Designing a nanobody against a Marinicauda S4 domain protein

The target is an RNA-binding S4 domain-containing protein from Marinicauda. Its site lies mostly on strands, where hydrophobic side chains mix with charged ones.

Target sequence: MPQALGIQPGHRRREGVSEAGLDKPSSQRCDLWLFRARFFKSRAAATRFVDAGHVRVDRFGQIQRIERASFAVRPADILIFVIGQTALRLRVEDLADRRGPAREAQALYERLDQTM

Starting nanobody, the initial lead: QVQLVESGGGVVQPGRSLRLSCAASGSGGILDIMGWYRQAPGKQRELVASIYVRTGDTNYADSVKGRFTISRDNSKNTMYLQMNSLKPEDTAVYYCYAIYLVRDEGGTLILTDYWGQGTQVTVSS

This is the structural model for those sequences.
């Protein structure tokens, strides 16, 4: 499979306007976000998981299956998926610049519910 | 396997009400989300209303807010859509929809979609 090209977290065109809020990306690849939020130990595992259709997004009350790992998630999206034996419903709170420590990763989302 | 069976569709005049029912039967998982989709001729299927089973949280399409109400009867595995103040643009086939947590043949917990076969709602002036 060809690698995804040209999509990177935090990628912004180099425009002549530079304010902190204007330079932040408004969306991020689903696989990258999941990796940086520490749901997967590797980017490759996250990519395979999302490409397999295991993640649904609730966006503005419309639920759809995410079909490609490059699907761009946004703040306020609700992601629905299963990790291990736990079904999770998470609201995306922020996008990540890196895969930081656990506390930083936990700030990227709010758990809305979970099942055992 | 889970089966979803819709009922309650029909032909009504604008301004009238209908109540759709969806009965879930069968075994093989934990119900996580239920809802209603509709599809008018020549249009894409759209989510009308949904309910997250564990929290009771509901969502509605903007076009039906204030007119339609989704509800569940937990004891009967039955979901309802009360449709008030019906308009000609509500004419569609309505499908019951559910997401279950099921275990696949390897024991992995996954989300699985089930669909009913649909019930016709026609609102004609």
């Amino acid at each position: 499979m060809p690698q995804a090209l040209g999509i990177q977290p935090g990628h912004r065109r180099r425009e002549g306007v530079s304010e902190a809020g204007l330079d932040k990306p408004s969306s991020q690849r689903c696989d990258l976000w999941l990796f940086r939020a520490r749901f997967f130990k590797s980017r490759a595992a996250a990519t395979r998981f999302v490409d397999a259709g295991h993640v649904r997004v609730d966006r503005f009350g419309q639920i759809q299956r995410i079909e490609r790992a490059s699907f761009a998630v946004r703040p306020a999206d609700i992601l629905i998926f299963v990790i291990g034996q736990t079904a999770l419903r998470l609201r995306v709170e922020d996008l990540a610049d890196r895969r930081g420590p656990a506390r930083e990763a936990q700030a990227l989302y709010e758990r809305l519910d979970q099942t055992m | 396997q889970v089966q979803l069976v819709e009922s309650g569709g029909g032909v009504v005049q604008p301004g009238r009400s209908l109540r759709l029912s969806c009965a879930a039967s069968g075994s093989g998982g934990i119900l996580d989300i239920m809802g209603w989709y509709r599809q008018a001729p020549g249009k894409q299927r759209e989510l009308v209303a949904s309910i997250y089973v564990r929290t009771g949280d509901t969502n509605y399409a903007d076009s039906v807010k204030g007119r339609f109400t989704i509800s569940r009867d937990n004891s009967k595995n039955t979901m309802y859509l009360q449709m008030n103040s019906l308009k000609p643009e509500d004419t569609a086939v309505y499908y019951c929809y559910a997401i279950y947590l099921v275990r696949d043949e390897g024991g992995t917990l996954i989300l699985t979609d089930y669909w009913g076969q649909g019930t016709q709602v026609t609102v004609s002036s």

All structures and binding outcomes here are computed rather than measured. Numbering is sequential along each chain, not by an antibody scheme, and residues belong to the nanobody unless marked as the target's.

In CDR2, Arg54 lies against target Asp113, Gln114 and Thr115. In CDR3, Arg103 hydrogen-bonds to target Gln85, and Leu111 covers target Ile80, Phe81 and Val82. What does p.Arg54Leu/p.Arg103Thr/p.Leu111Met do?

Result: The design is far less likely to bind, by the model, and is dropped. With no reliable placement on the target, the cause cannot be traced.

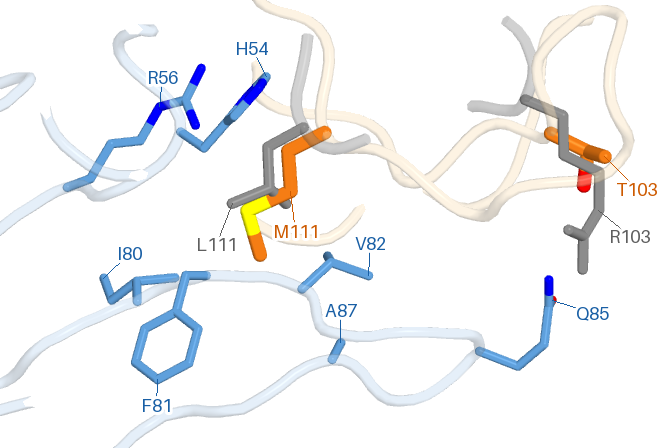
Substitutions p.Leu111Met/p.Arg103Thr near target Ile80, Val82 and Gln85, with old side chains gray, new ones orange and target residues blue. Dashes in these pictures mark polar contacts in a single prediction; some don't hold up in repeat predictions, and the text doesn't count them.

Asp32 in CDR1 has no lasting contact, and Thr112 in CDR3 only grazes target Arg56. How does p.Asp32Tyr/p.Thr112Ala compare?

Result: It is predicted to bind better and becomes the current lead. Tyr32 rests on target Ile80 and Ala87, Ala112 makes no lasting contact, and Leu111 gains packing against target Arg56. The ring probably helps by covering hydrophobic surface.

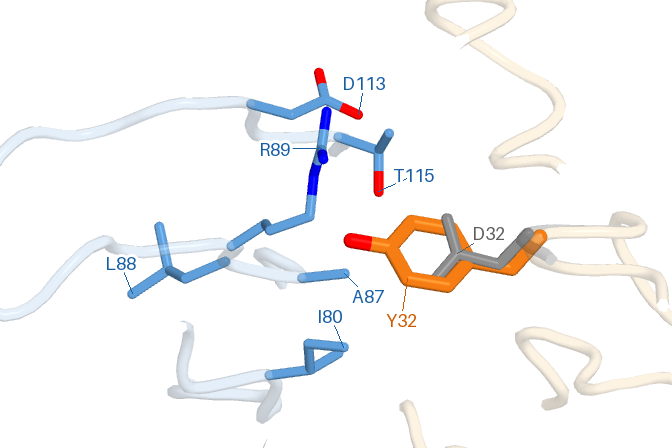
Substitution p.Asp32Tyr near target Ile80 and Ala87.

Asp57 in CDR2 forms a salt bridge with target Arg89, while Leu111 spans target Arg56 and the hydrophobic patch at target Ile80 to Val82. What follows from p.Asp57Pro/p.Leu111Ala?

Result: The modelled interaction gets weaker, so the lead stays. Proline cannot form the salt bridge, and alanine keeps only a backbone hydrogen bond to target Arg56. Either loss could explain the decline.

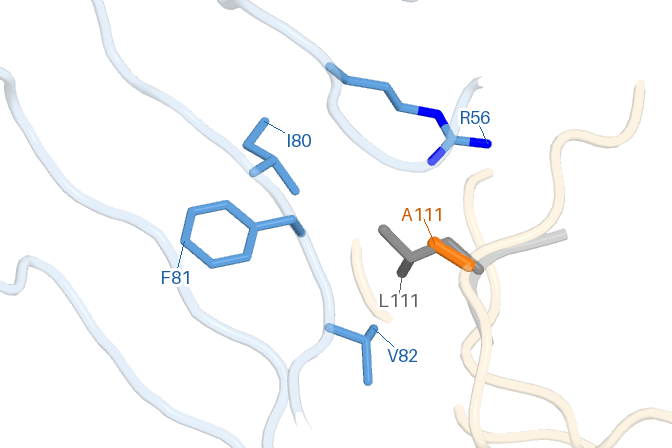
Substitution p.Leu111Ala near target Arg56, Ile80 and Val82.

Thr55 in CDR2 hydrogen-bonds to target Arg89 and touches target Asp113, and Ile110 in CDR3 brushes target Val82. How does p.Thr55Asn/p.Ile110Leu fare?

Result: Predicted binding is about the same, and the lead is retained. Asn55 hydrogen-bonds to the backbone of target Leu112 and touches target Gln114, while Leu110 remains peripheral. One polar contact seems to replace another.

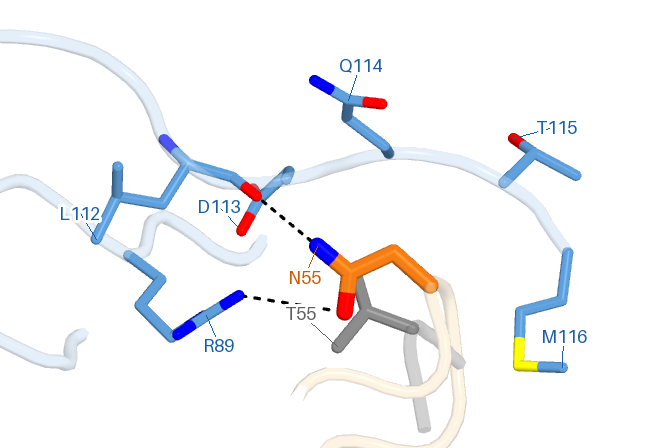
Substitution p.Thr55Asn near target Arg89, Leu112 and Gln114.

Ile30 in CDR1 has no regular partner, and Arg103 hydrogen-bonds to target Gln85. What is the effect of p.Ile30Thr/p.Arg103Leu?

Result: This design is more likely to bind, by the model, and takes the lead. Thr30 stays free and Leu103 hardly reaches target Gln85, which now hydrogen-bonds to the Gly107 backbone. The arginine appears dispensable, though these contacts do not clearly explain the gain.

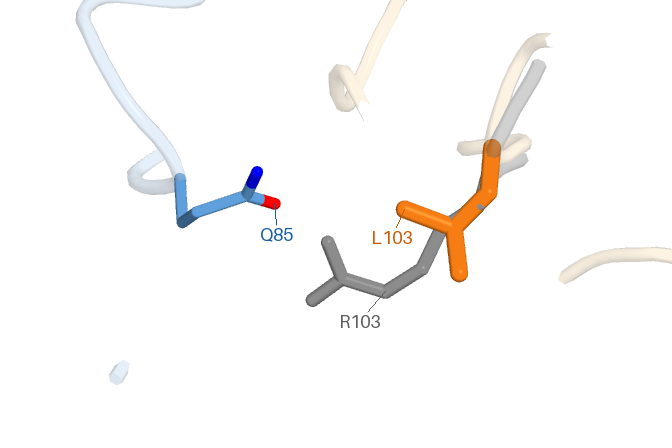
Substitution p.Arg103Leu near target Gln85.

Thr55 bonds to target Arg89, Ile99 in CDR3 skims target Arg56, and Leu111 covers the hydrophobic patch. What happens with p.Thr55Val/p.Ile99Val/p.Leu111Arg?

Result: The design is predicted to bind far worse, has no dependable pose, and is discarded. Valine lacks threonine's hydroxyl, and Arg111 would bring positive charge beside target Arg56. Both are plausible causes.

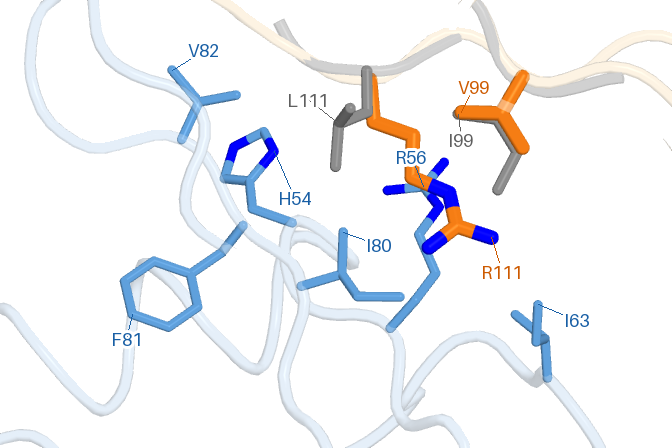
Substitutions p.Leu111Arg/p.Ile99Val laid onto the earlier design's pose, near target Arg56, Ile80 and Val82.

Asp57 pairs with target Arg89, and Leu111 lies over target Ile80 to Val82. Does p.Asp57Glu/p.Leu111Gln change the prediction?

Result: The modelled interaction gets weaker, and the lead stands. Glu57 keeps the salt bridge, although Thr55 loses its bond to target Arg89. Gln111 leaves the patch and hydrogen-bonds to target Arg56 and the backbone of target His54, probably a poor exchange for burying hydrophobic surface.

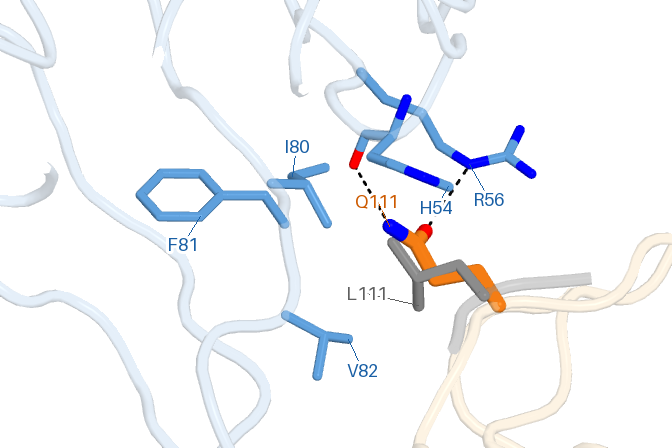
Substitution p.Leu111Gln near target His54, Arg56 and Ile80.

Ile33 in CDR1 touches target Ile63, Ile99 skims target Arg56, and Leu101 in CDR3 meets target Ala87. How does p.Ile33Leu/p.Ile99Met/p.Leu101Ile perform?

Result: The new design is predicted to bind better and becomes the current lead. Leu33 keeps target Ile63, Met99 lies against target Arg56 and Ile80, and Ile101 adds target Val82. Fuller hydrophobic coverage likely outweighs some contacts lost by Tyr52 and Arg54.

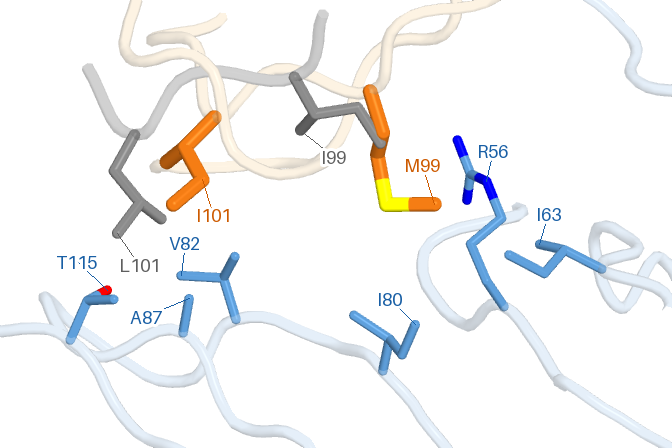
Substitutions p.Leu101Ile/p.Ile99Met near target Arg56, Ile80, Val82 and Ala87.

Met99 sits against target Arg56 and Ile80, while Thr108 in CDR3 has no stable contact. What comes of p.Met99Gln/p.Thr108Ile?

Result: Binding is less likely, by the model, so the lead is unchanged. Gln99 only brushes target Arg56 and Ile63, Ile108 finds no partner, and Leu33, Leu47 and Tyr52 each lose packing. Glutamine is about methionine's length but may be too polar here.

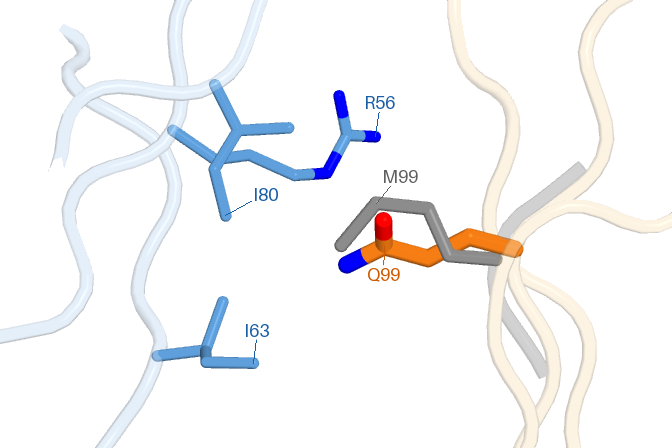
Substitution p.Met99Gln near target Arg56, Ile63 and Ile80.

Asn59 in CDR2 grazes target Asp58 and Gly61, Leu109 in CDR3 rests on target Gln85, and Ala112 lightly touches target Arg56. What about p.Asn59Asp/p.Leu109Lys/p.Ala112Leu?

Result: It is predicted to bind worse and is set aside. Lys109 gains target Val82 and a hydrogen bond to the backbone of target Gln85, while Leu112 adds little. However, Asp59 sits near target Asp58, where like charges probably repel, and the nanobody's Asp113 loses its salt bridge to target Arg65.

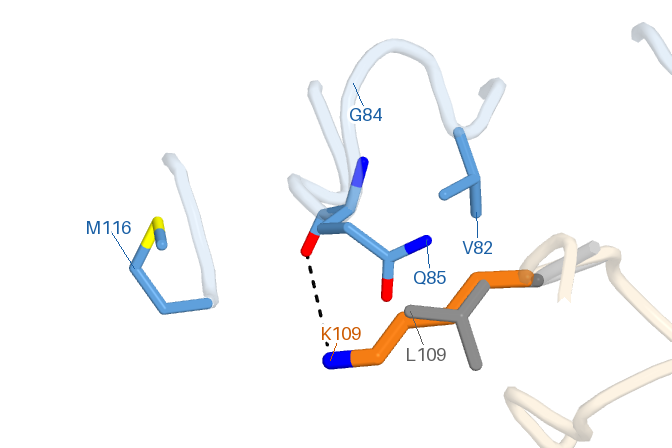
Substitution p.Leu109Lys near target Val82 and Gln85.

Leu33 touches target Ile63, while Thr55 and Asp57 both engage target Arg89. Where does p.Leu33Tyr/p.Thr55Gln/p.Asp57Glu land?

Result: The modelled interaction is essentially unchanged, and the lead remains. Tyr33 keeps target Ile63, Gln55 hydrogen-bonds to target Asp113, and Glu57 preserves the salt bridge, with gains and losses elsewhere seemingly balanced. Glutamate's tolerance here points to Gln111 as the problem in p.Asp57Glu/p.Leu111Gln.

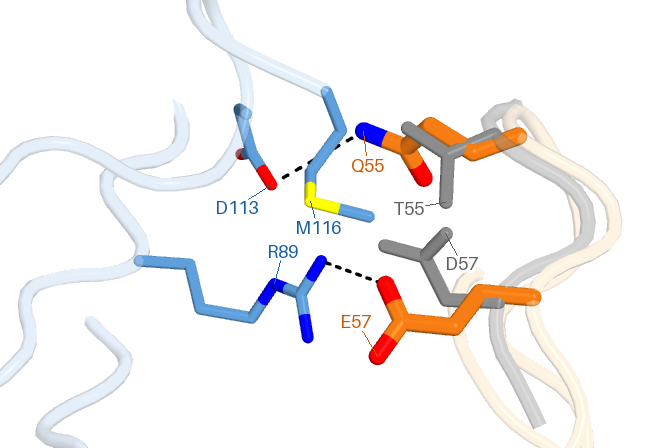
Substitutions p.Thr55Gln/p.Asp57Glu near target Arg89 and Asp113.

Tyr32 covers target Ile80 and Ala87, and the nanobody's Asp113 in CDR3 forms salt bridges with target Arg56 and Arg65. How does p.Tyr32Asp/p.Asp113Gln do?

Result: The design is far less likely to bind, by the model, and is not kept. No trustworthy pose emerges. Since the starting nanobody docks with Asp32, losing the charge at 113 may be the greater cost.

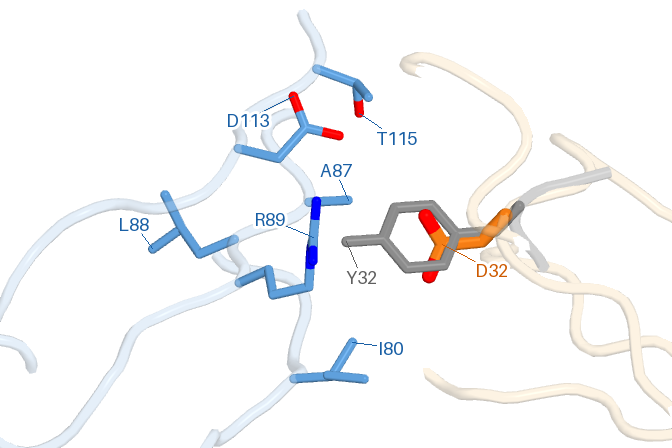
Substitution p.Tyr32Asp laid onto the earlier design's pose, near target Ile80 and Ala87.

Tyr32 lies on target Ile80 and Ala87, Thr55 bonds to target Arg89, and the nanobody's Asp113 pairs with target Arg56 and Arg65. What does p.Tyr32Asp/p.Thr55Val/p.Asp113Glu yield?

Result: Predicted binding is far worse, with no credible placement, and the lead holds. Keeping a negative charge at 113 is not enough in this combination. Glutamate's extra length, the missing ring or the missing hydroxyl could each contribute.

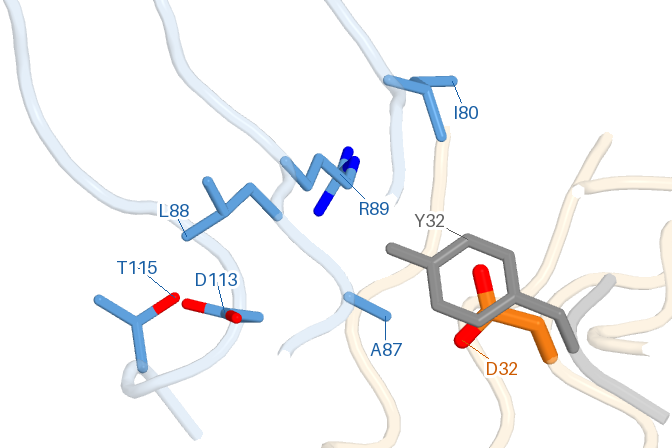
Substitution p.Tyr32Asp near target Ile80, Ala87 and Arg89.

Asp57 pairs with target Arg89, and Met99 contacts target Arg56 and Ile80. How does the model respond to p.Asp57Gln/p.Met99Trp?

Result: The modelled interaction gets much weaker, and the design is dropped. Gln57 reduces the salt bridge to a hydrogen bond. Trp99 additionally reaches target Ile63, but Leu33 loses that residue and framework Leu47 loses target Gln62, suggesting that the bulky ring displaces its neighbours.

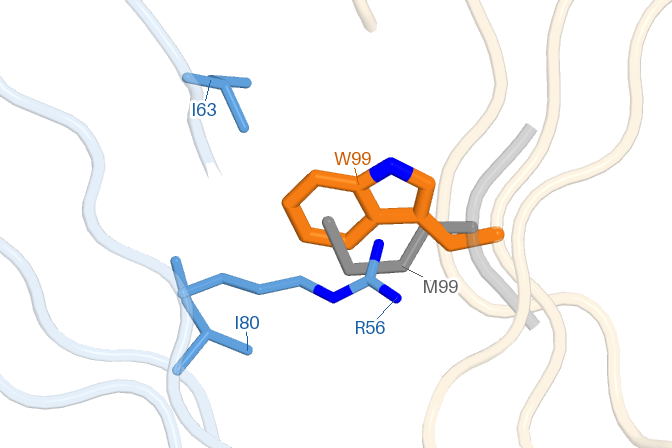
Substitution p.Met99Trp near target Arg56, Ile63 and Ile80.

Tyr32 covers target Ile80 and Ala87, Asp104 in CDR3 has no lasting contact, and Leu111 lies against target Arg56, Ile80 and Val82. What is the outcome of p.Tyr32Phe/p.Asp104Leu/p.Leu111Gln?

Result: This design is predicted to bind worse, leaving the lead in place. Phe32 touches target Ile80 and Thr115, and Leu104 stays free. Gln111 again trades the hydrophobic patch for hydrogen bonds to target His54 and Arg56, making it the likeliest cause.

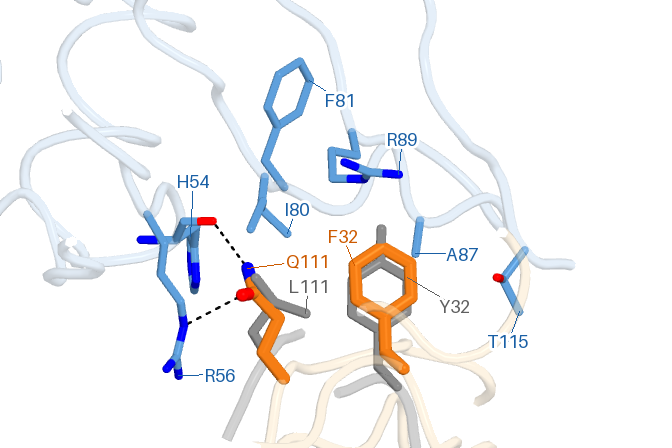
Substitutions p.Leu111Gln/p.Tyr32Phe near target His54, Arg56, Ile80 and Thr115.

The best design overall carries p.Ile30Thr/p.Asp32Tyr/p.Ile33Leu/p.Ile99Met/p.Leu101Ile/p.Arg103Leu/p.Thr112Ala. It is predicted to bind far better than the start, with a confidently modelled interface.

Final sequence: QVQLVESGGGVVQPGRSLRLSCAASGSGGTLYLMGWYRQAPGKQRELVASIYVRTGDTNYADSVKGRFTISRDNSKNTMYLQMNSLKPEDTAVYYCYAMYIVLDEGGTLILADYWGQGTQVTVSS

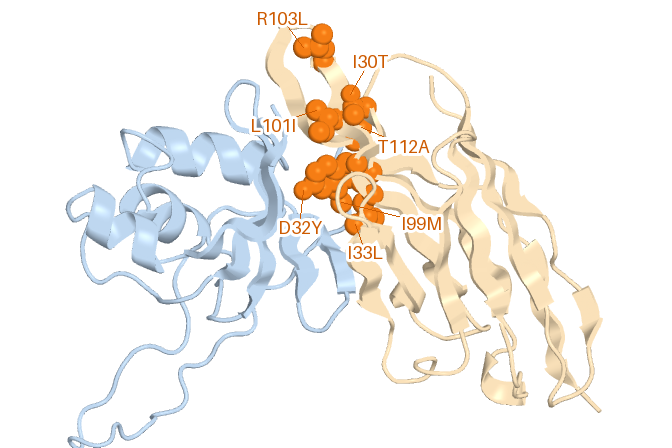
The final complex, with the target pale blue, the nanobody pale orange and side chains that differ from the start as orange spheres.

Because substitutions always come in groups, the lessons for single positions are inferences. The predictions favor hydrophobic coverage of target Ile80, Val82 and Ala87, using an aromatic ring at 32, methionine at 99, isoleucine at 101 and leucine at 111. Every design replacing Leu111 fares worse, even with methionine. Leu33 and framework Tyr37 and Leu47 hold the edge at target Gln62 and Ile63, while Tyr52 lies against target Ile80 and Arg89.

Around this core, the predictions favor aspartate at 113 facing target Arg56 and Arg65, either acidic residue at 57 facing target Arg89, a hydrogen-bonding side chain at 55, and Arg54 paired with target Asp113. They argue against negative charge at 59, valine at 55, a polar or very bulky residue at 99, and giving up hydrophobic packing for extra hydrogen bonds.